# Nanobody changes at the helix and strand surface of MoaC

The surface covered by this nanobody comprised a helical face, a lysine-rich loop and the edge of a neighbouring strand. It belonged to cyclic pyranopterin monophosphate synthase MoaC from an Elusimicrobiota bacterium. All structures and outcomes here were computed predictions, and none was measured.

Target sequence: MIDISKKKITKRRAVAEGIIILTPQIINDIKNKKVPKGDVLSFAESAALLAVKNTPNVLPHCHPVKITKAKLNFEIKNDSIKVSCEVEGFDRTGFEMEALYGVAVSLLTIYDMCKVYKKEIKISQIYLKEKSK

Starting nanobody (VHH, 122 residues): QVQLQESGGGLVQAGGSLRLSCAASGTISSDYSMGWYRQAPGKEREFVATIFVLGATLYADSVKGRFTISRDNAKNTVYLQMNSLKPEDTAVYYCAVRLIRYGSTYRSEEYWGQGTQVTVSS

Backbone model:
């Protein structure tokens, strides 16, 4: 773990994004709540929020951080979903790993709930979109 | 606008049980999930349990097997049955509702209650 004792506590923000490739049929069933395991995006939102808060316990080089805001958004395309995770707070280090992990867990949750369709499902991208201060 | 009122908190000895209730009122025109969070003095608010639109549940690991969330859709009320209570369960318990909308984006809007105190003595 990097020594951050000399860094200032400042307001910091990170936004991560990711994309899961599905099928038009799976997309339709998500929107109409026909997926057998439940409401996919509501579940993914909750799982991601828990993951954001749990990031230092999973990633050994991450410091515990003081998060004041975490927000998920899901854009629904014909055969894909784009997830974004925004994390804000006040600390000596940034929230890029919290935002990235939130995206990752949301995409894994979508994958897990949709794998019953036995179609090719692909997490195609996970990336940091922006970070400040 | 949605308003939430928690009830059922109080003082209980370790190993005891409490049942929390949260009634939602106001304009509820969309699908929603309901849940419980808690905040101990000097700690951050933490997730306890959620019941989703279609009845699936999610629990924090610290409460699995001891707490049960349920809902009565006719009354727009969620319950938290808390068994085998421990001193570390001492907190203010907050009810939350998440209103859900599907379109070209998934959106949710979150409403919170005022909280009810649960105190577990050793």
């Amino acid at each position: 773990m990097i020594d951050i004792s000399k860094k200032k506590i400042t307001k910091r923000r990170a936004v991560a994004e990711g994309i899961i490739i599905l099928t038009p049929q799976i997309i339709n069933d998500i929107k109409n709540k026909k997926v057998p395991k439940g409401d996919v995006l509501s579940f993914a939102e909750s799982a991601a929020l828990l993951a954001v808060k749990n990031t230092p316990n999973v990633l050994p080089h991450c410091h515990p951080v003081k998060i004041t805001k975490a927000k998920l958004n899901f854009e629904i395309k014909n055969d894909s979903i784009k997830v974004s995770c925004e994390v804000e707070g006040f600390d000596r280090t940034g929230f890029e790993m919290e935002a990235l992990y939130g995206v990752a867990v949301s995409l894994l949750t979508i994958y897990d709930m949709c794998k019953v369709y036995k179609k090719e499902i692909k997490i195609s991208q996970i990336y940091l979109k922006e970070k400040s201060k | 606008q949605v308003q939430l009122q928690e009830s059922g908190g109080g003082l209980v000895q370790a190993g005891g049980s409490l049942r929390l209730s949260c009634a939602a009122s106001g304009t509820i025109s969309s699908d929603y999930s309901m849940g419980w969070y808690r905040q101990a003095p000097g700690k951050e608010r933490e997730f306890v349990a959620t019941i989703f639109v279609l009845g699936a549940t999610l629990y924090a690991d610290s409460v699995k097997g001891r707490f049960t969330i349920s809902r009565d859709n006719a009354k727009n009320t969620v319950y938290l049955q808390m068994n085998s209570l421990k001193p570390e369960d001492t907190a203010v318990y907050y009810c939350a509702v998440r209103l859900i909308r599907y379109g070209s984006t998934y959106r949710s809007e979150e409403y919170w209650g005022q909280g009810t105190q649960v105190t577990v003595s050793s």

Numbering ran sequentially along each chain, without an antibody scheme. Each mutant was made from, and compared with, the best design so far, called the incumbent. All changes were in the binder.

## V53S/L54R/Y106W

Following V53S/L54R/Y106W, the complex showed improved predicted binding, and this mutant became the incumbent. In CDR2, V53 had rested against target K33, whereas serine hydrogen-bonded to target K33 and D39. Binder R54 kept the leucine's packing and added hydrogen bonds to the target backbone at K33 and V35. In CDR3, W106 retained the tyrosine's packing and its backbone bond to target F74, but lost the hydrogen bond to target E45.

Binder R98 also lost its bonds to target E45 and S46, and binder Y102 its contact with target K31. The new polar contacts with the loop may have outweighed these losses, although no change was isolated.

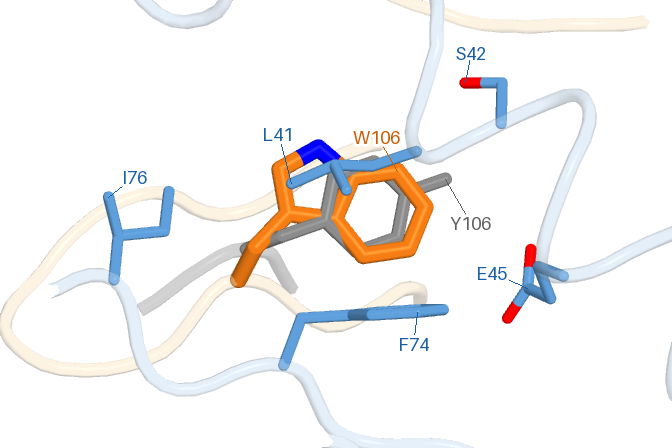
Y106W is shown with the old side chain in gray, the new one in orange, and target L41, S42, E45, F74 and I76 in blue. Throughout, dashed lines are the polar contacts of just the one model drawn; the description keeps to bonds found in a majority of the models.

## R98Q/Y102S

The R98Q/Y102S mutant was expected to bind far less tightly than the incumbent. Both CDR3 residues had made only marginal contact, R98 with target E45 and L49, and Y102 with target K33. The mutant could not be placed reliably, and those faint contacts did not explain so large a drop.

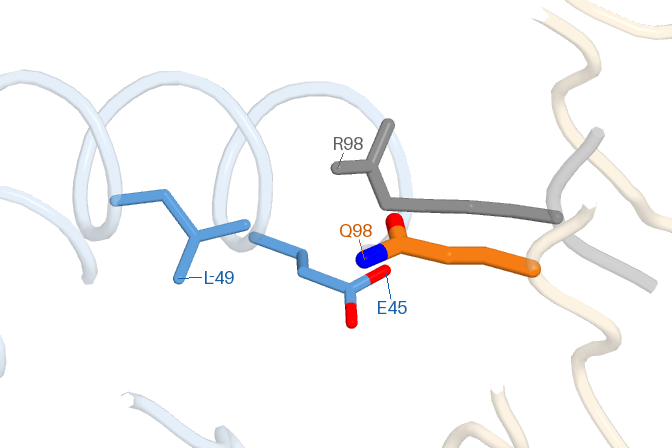
R98Q is shown beside target E45 and L49.

## S53Q/R98H

Benchmarked against the incumbent, S53Q/R98H ranked far lower for predicted binding. No dependable bound arrangement emerged. The longer glutamine may not have fitted where serine bonded to target K33 and D39, while histidine would have removed most of the positive charge near target E45.

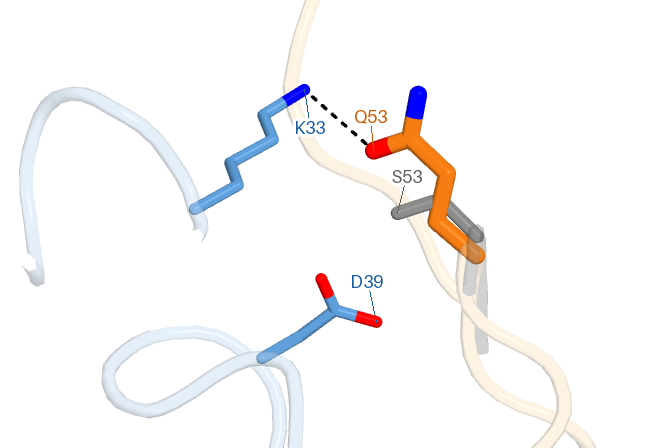
S53Q is shown with target K33 and D39.

## A56G/I100W

In this model, A56G/I100W appeared to leave the binder much worse at binding. Glycine gave up the CDR2 alanine's contact with target F43. In CDR3, I100 had only grazed target S42, while tryptophan lay against target S42 and E45 and hydrogen-bonded to the latter.

Other contacts formed, including binder L58 against target L50, but binder S53 lost its bond to target K33 and binder T105 left target E75. A better-connected residue at one position evidently did not ensure a better interface.

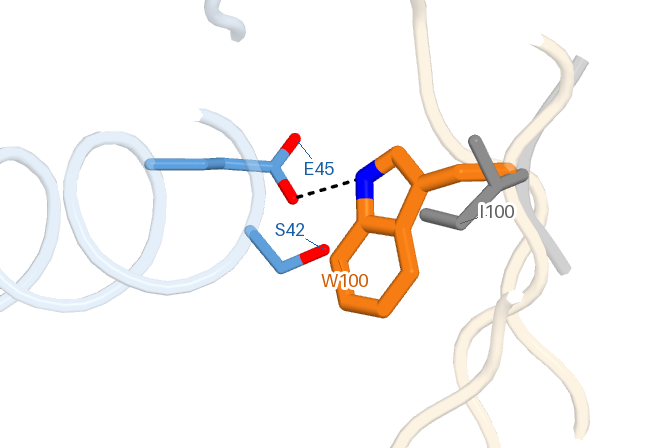
I100W is shown next to target S42 and E45.

## I100L/S104T

Predicted affinity after I100L/S104T was sharply reduced. Binder L100 skimmed target S42 just as isoleucine had. Binder S104 had brushed target E75, and threonine gained a backbone hydrogen bond with target I76, while binder S53 lost its bond to target K33. These modest differences left the size of the decline unexplained.

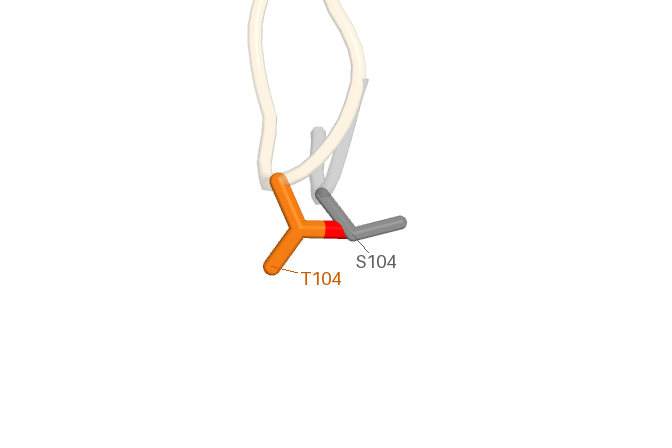
S104T is shown with no target residue near enough to be drawn.

## R54K/S104D

R54K/S104D fell into the class of compromised predicted affinity. Lysine kept the packing and backbone-directed hydrogen bond at target K33, but lost the arginine's contacts with target V35, G38 and D39. Arginine's broad guanidinium group can bridge backbone carbonyls, which probably suited this loop better. Binder D104, like the serine, hardly reached target E75.

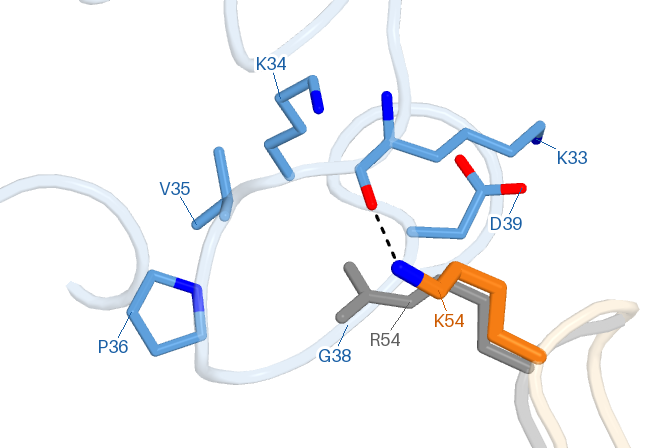
R54K is shown against target K33, K34, V35, P36, G38 and D39.

## A56N/Y102W

Following A56N/Y102W, the modelled complex showed improved binding, and both changes were carried forward. Binder N56 preserved the alanine's contact with target F43. Where Y102 had only grazed target K33, tryptophan settled against target K31, L41 and I76.

Covering this largely nonpolar patch with a bigger ring was a plausible source of the gain, though the changes were not tested separately. Binder S53 meanwhile lost its side-chain hydrogen bonds to target K33 and D39.

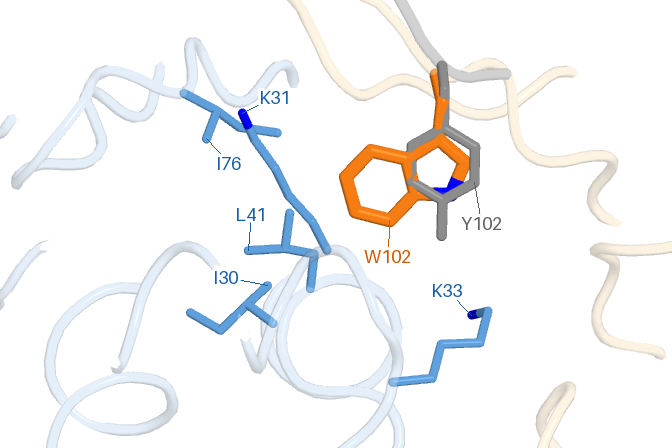
Y102W is shown among target I30, K31, K33, L41 and I76.

## S53D/S104D

The S53D/S104D mutant was expected to bind more tightly than the incumbent, and replaced it. Binder D53 kept a backbone hydrogen bond to target D39 and added a salt bridge with target K33, at the price of lying near the negative charge of D39. Binder position 104 bonded to target I76, backbone to backbone, both before and after the change. Binder T105 gained contact with target N73.

The salt bridge may have outweighed the repulsion. S104D had also appeared in a losing mutant, so its own contribution remained unclear.

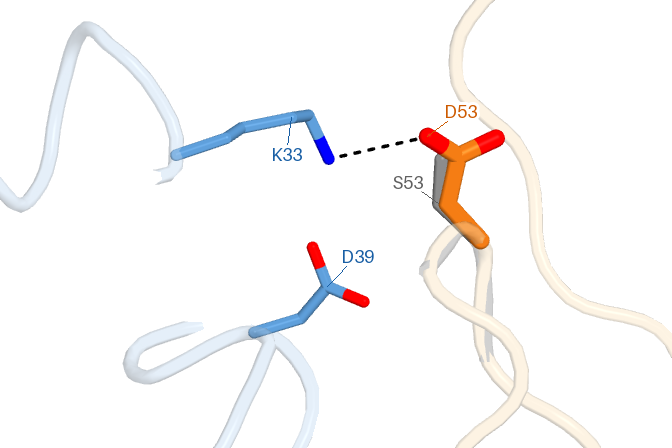
S53D is shown alongside target K33 and D39.

## F52Y/R98L/T105E

Set against the incumbent, F52Y/R98L/T105E ranked far lower for computed binding. In the incumbent, binder F52 lay across target D39, S42, F43 and S46, binder R98 again formed a salt bridge with target E45, and binder T105 met target N73. The mutant yielded no trustworthy complex. Leucine could not have kept the salt bridge, but the added hydroxyl or negative charge may also have hurt.

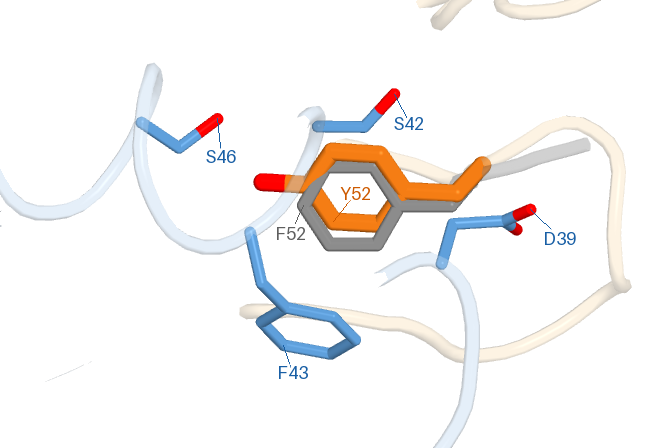
F52Y is laid onto the earlier design's pose, with target D39, S42, F43 and S46.

## F52L/L58I/D104T

In the model, F52L/L58I/D104T appeared to make the nanobody a much poorer binder. Its L52 still reached target S42 and F43, but no longer D39 or S46. Binder position 58 exchanged slight contact with target S46 and L50 for packing against target F43. Binder T104 lost the backbone bond to target I76 and merely brushed target E75. Reduced helix coverage and weaker strand pairing were both possible causes.

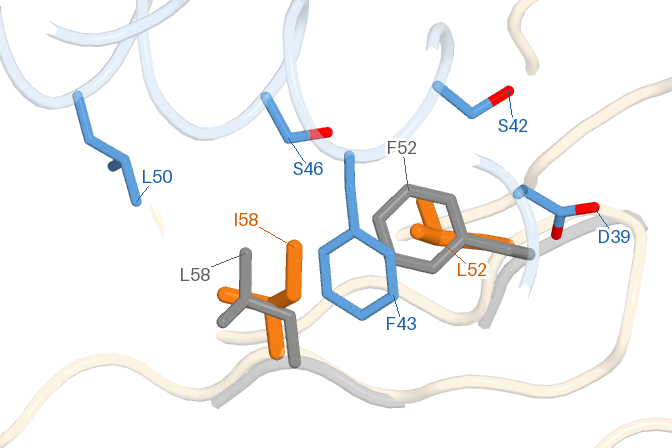
F52L and L58I are shown with target D39, S42, F43, S46 and L50.

## F52G/T105I

Computed affinity after F52G/T105I was greatly reduced, and the mutant's position on the target was uncertain. Glycine removed the ring that had covered the target helix around S42 and F43, a likely cost. Isoleucine also replaced the polar threonine beside target N73, and the two effects could not be separated.

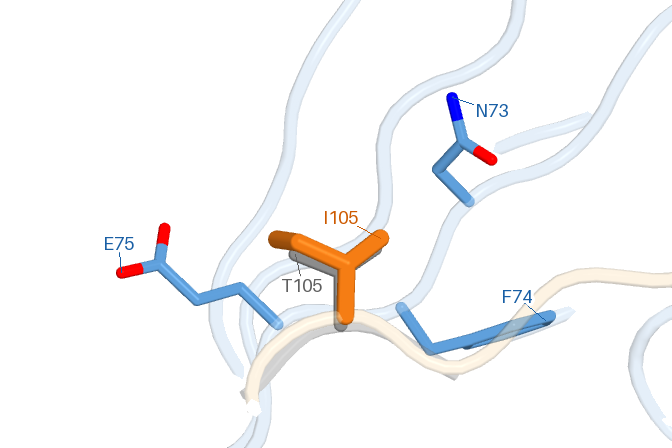
T105I is shown near target N73, F74 and E75.

## D53G/L58N

For D53G/L58N, predicted affinity was classed as severely compromised. The model found no convincing placement. Glycine removed the carboxylate that had paired with target K33 and may have loosened CDR2. Binder L58 had made only glancing contact with target S46 and L50, so the asparagine's role was harder to judge.

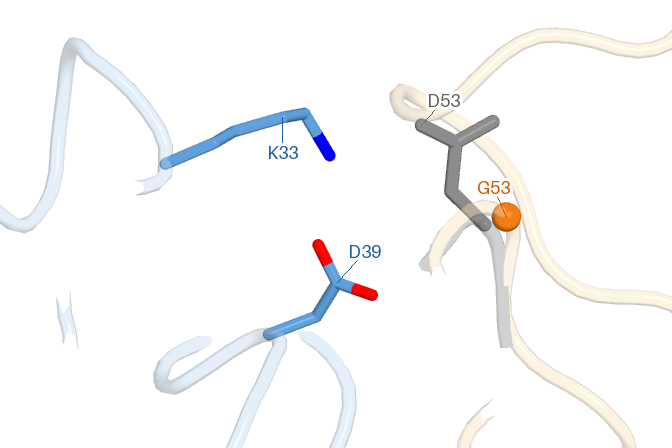
D53G is overlaid on the earlier design's pose beside target K33 and D39.

## D31G/R98K

Following D31G/R98K, the complex showed heavily impaired predicted binding. Binder K98 preserved the salt bridge with target E45, but glycine in CDR1 lost the one with target K33. Binder F52 and D53 also lost their contacts with target D39, while binder T105 gained one with target E75. The pattern suggested a weakened hold on the target loop, without ruling out a cost from lysine.

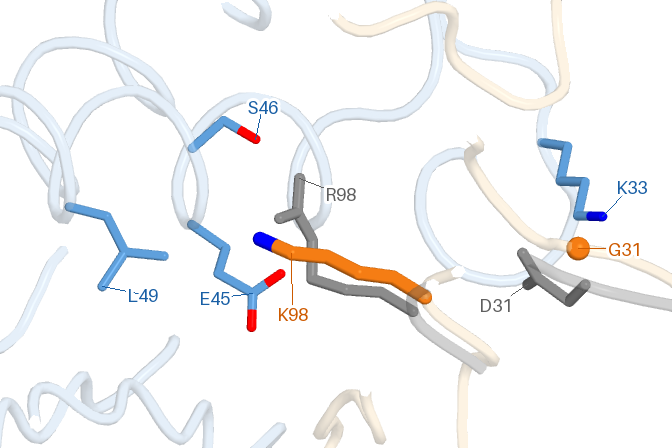
R98K and D31G are shown with target K33, E45, S46 and L49.

## F52L/D53G/T105P

The F52L/D53G/T105P mutant was expected to bind much less tightly than the incumbent. Its bound geometry was unresolved. The changes removed the aromatic ring on the target helix and the charge facing target K33. Proline, replacing the threonine beside target N73, may also have distorted the CDR3 stretch that paired with the target strand.

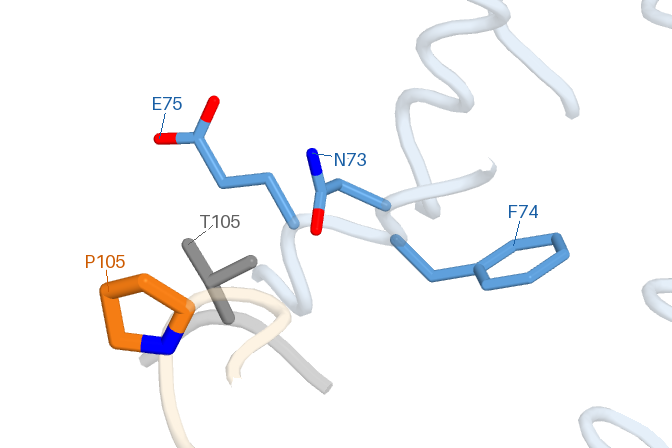
T105P is placed on the earlier design's pose, with target N73, F74 and E75.

## D53L/W106P

Compared with the incumbent, D53L/W106P ranked far lower for modelled binding, and gave no reliable complex. Binder W106 had nestled against target L41, S42, E45 and F74 and bonded to the backbone of F74. Proline has neither a large aromatic surface nor a backbone NH, so it probably disrupted that arrangement. Leucine could not replace the salt bridge to target K33 either.

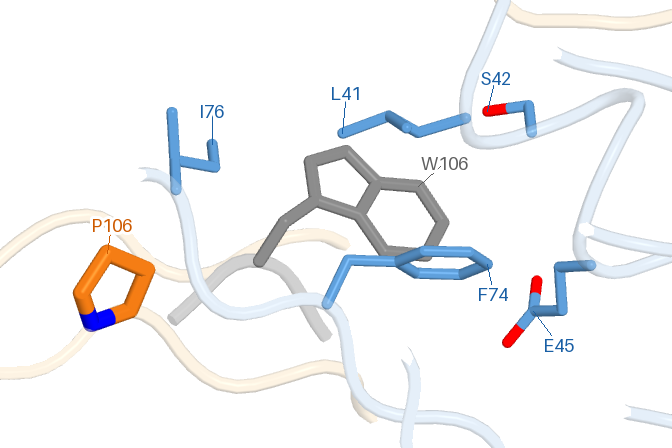
W106P is superimposed on the earlier design's pose among target L41, S42, E45, F74 and I76.

## D53Y/W102Q

In this model, D53Y/W102Q appeared to leave the binder worse at binding. Binder Y53 kept the backbone bond to target D39, but traded the salt bridge with target K33 for packing. Binder Q102 hydrogen-bonded to the backbone of target K31, giving up the tryptophan's packing against target I30, K31, L41 and I76. The substitute contacts apparently did not make up for those lost.

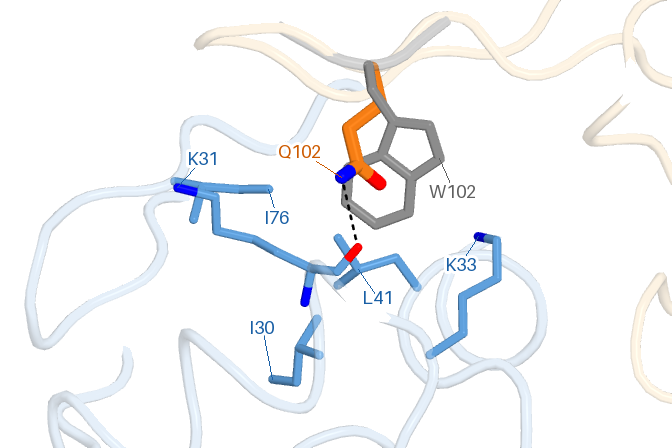
W102Q is shown with target I30, K31, K33, L41 and I76.

## V53D/L54R/A56N/Y102W/S104D/Y106W

The best design overall was the incumbent established by S53D/S104D, which also carried L54R, A56N, Y102W and Y106W. It ranked far above the starting nanobody for predicted binding, and its interface was modelled with confidence.

Final sequence: QVQLQESGGGLVQAGGSLRLSCAASGTISSDYSMGWYRQAPGKEREFVATIFDRGNTLYADSVKGRFTISRDNAKNTVYLQMNSLKPEDTAVYYCAVRLIRWGDTWRSEEYWGQGTQVTVSS

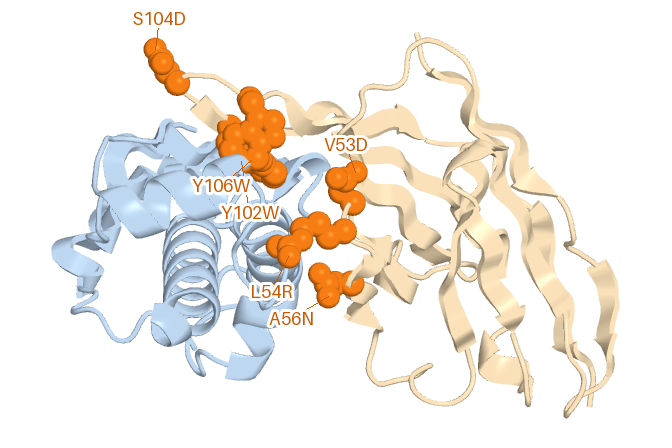
The whole final complex is shown with the target in pale blue, the binder in pale orange, and side chains that differ from the start as orange spheres.

## What the predictions favored

At the target loop, the predictions favored acidic binder residues at 31 and 53, both paired with target K33, and an arginine at 54 bonding to the loop backbone. On the helical face, they favored binder F52 over target S42, F43 and S46, and binder R98 opposite target E45. Binder N56 added contact with target F43. The binder's framework residues F47 and E44 met target L50 and K53, but were never varied.

Between the helices and the strand, the preferred side chains were tryptophans at binder 102 and 106, with the backbone at 104 and 106 paired to target I76 and F74.

The predictions disfavored every mutant that replaced binder F52 or R98, introduced glycine into CDR1 or CDR2, put proline in the strand-pairing stretch, or placed a smaller polar residue at 102. Because changes always came in groups, these preferences were inferred from combinations.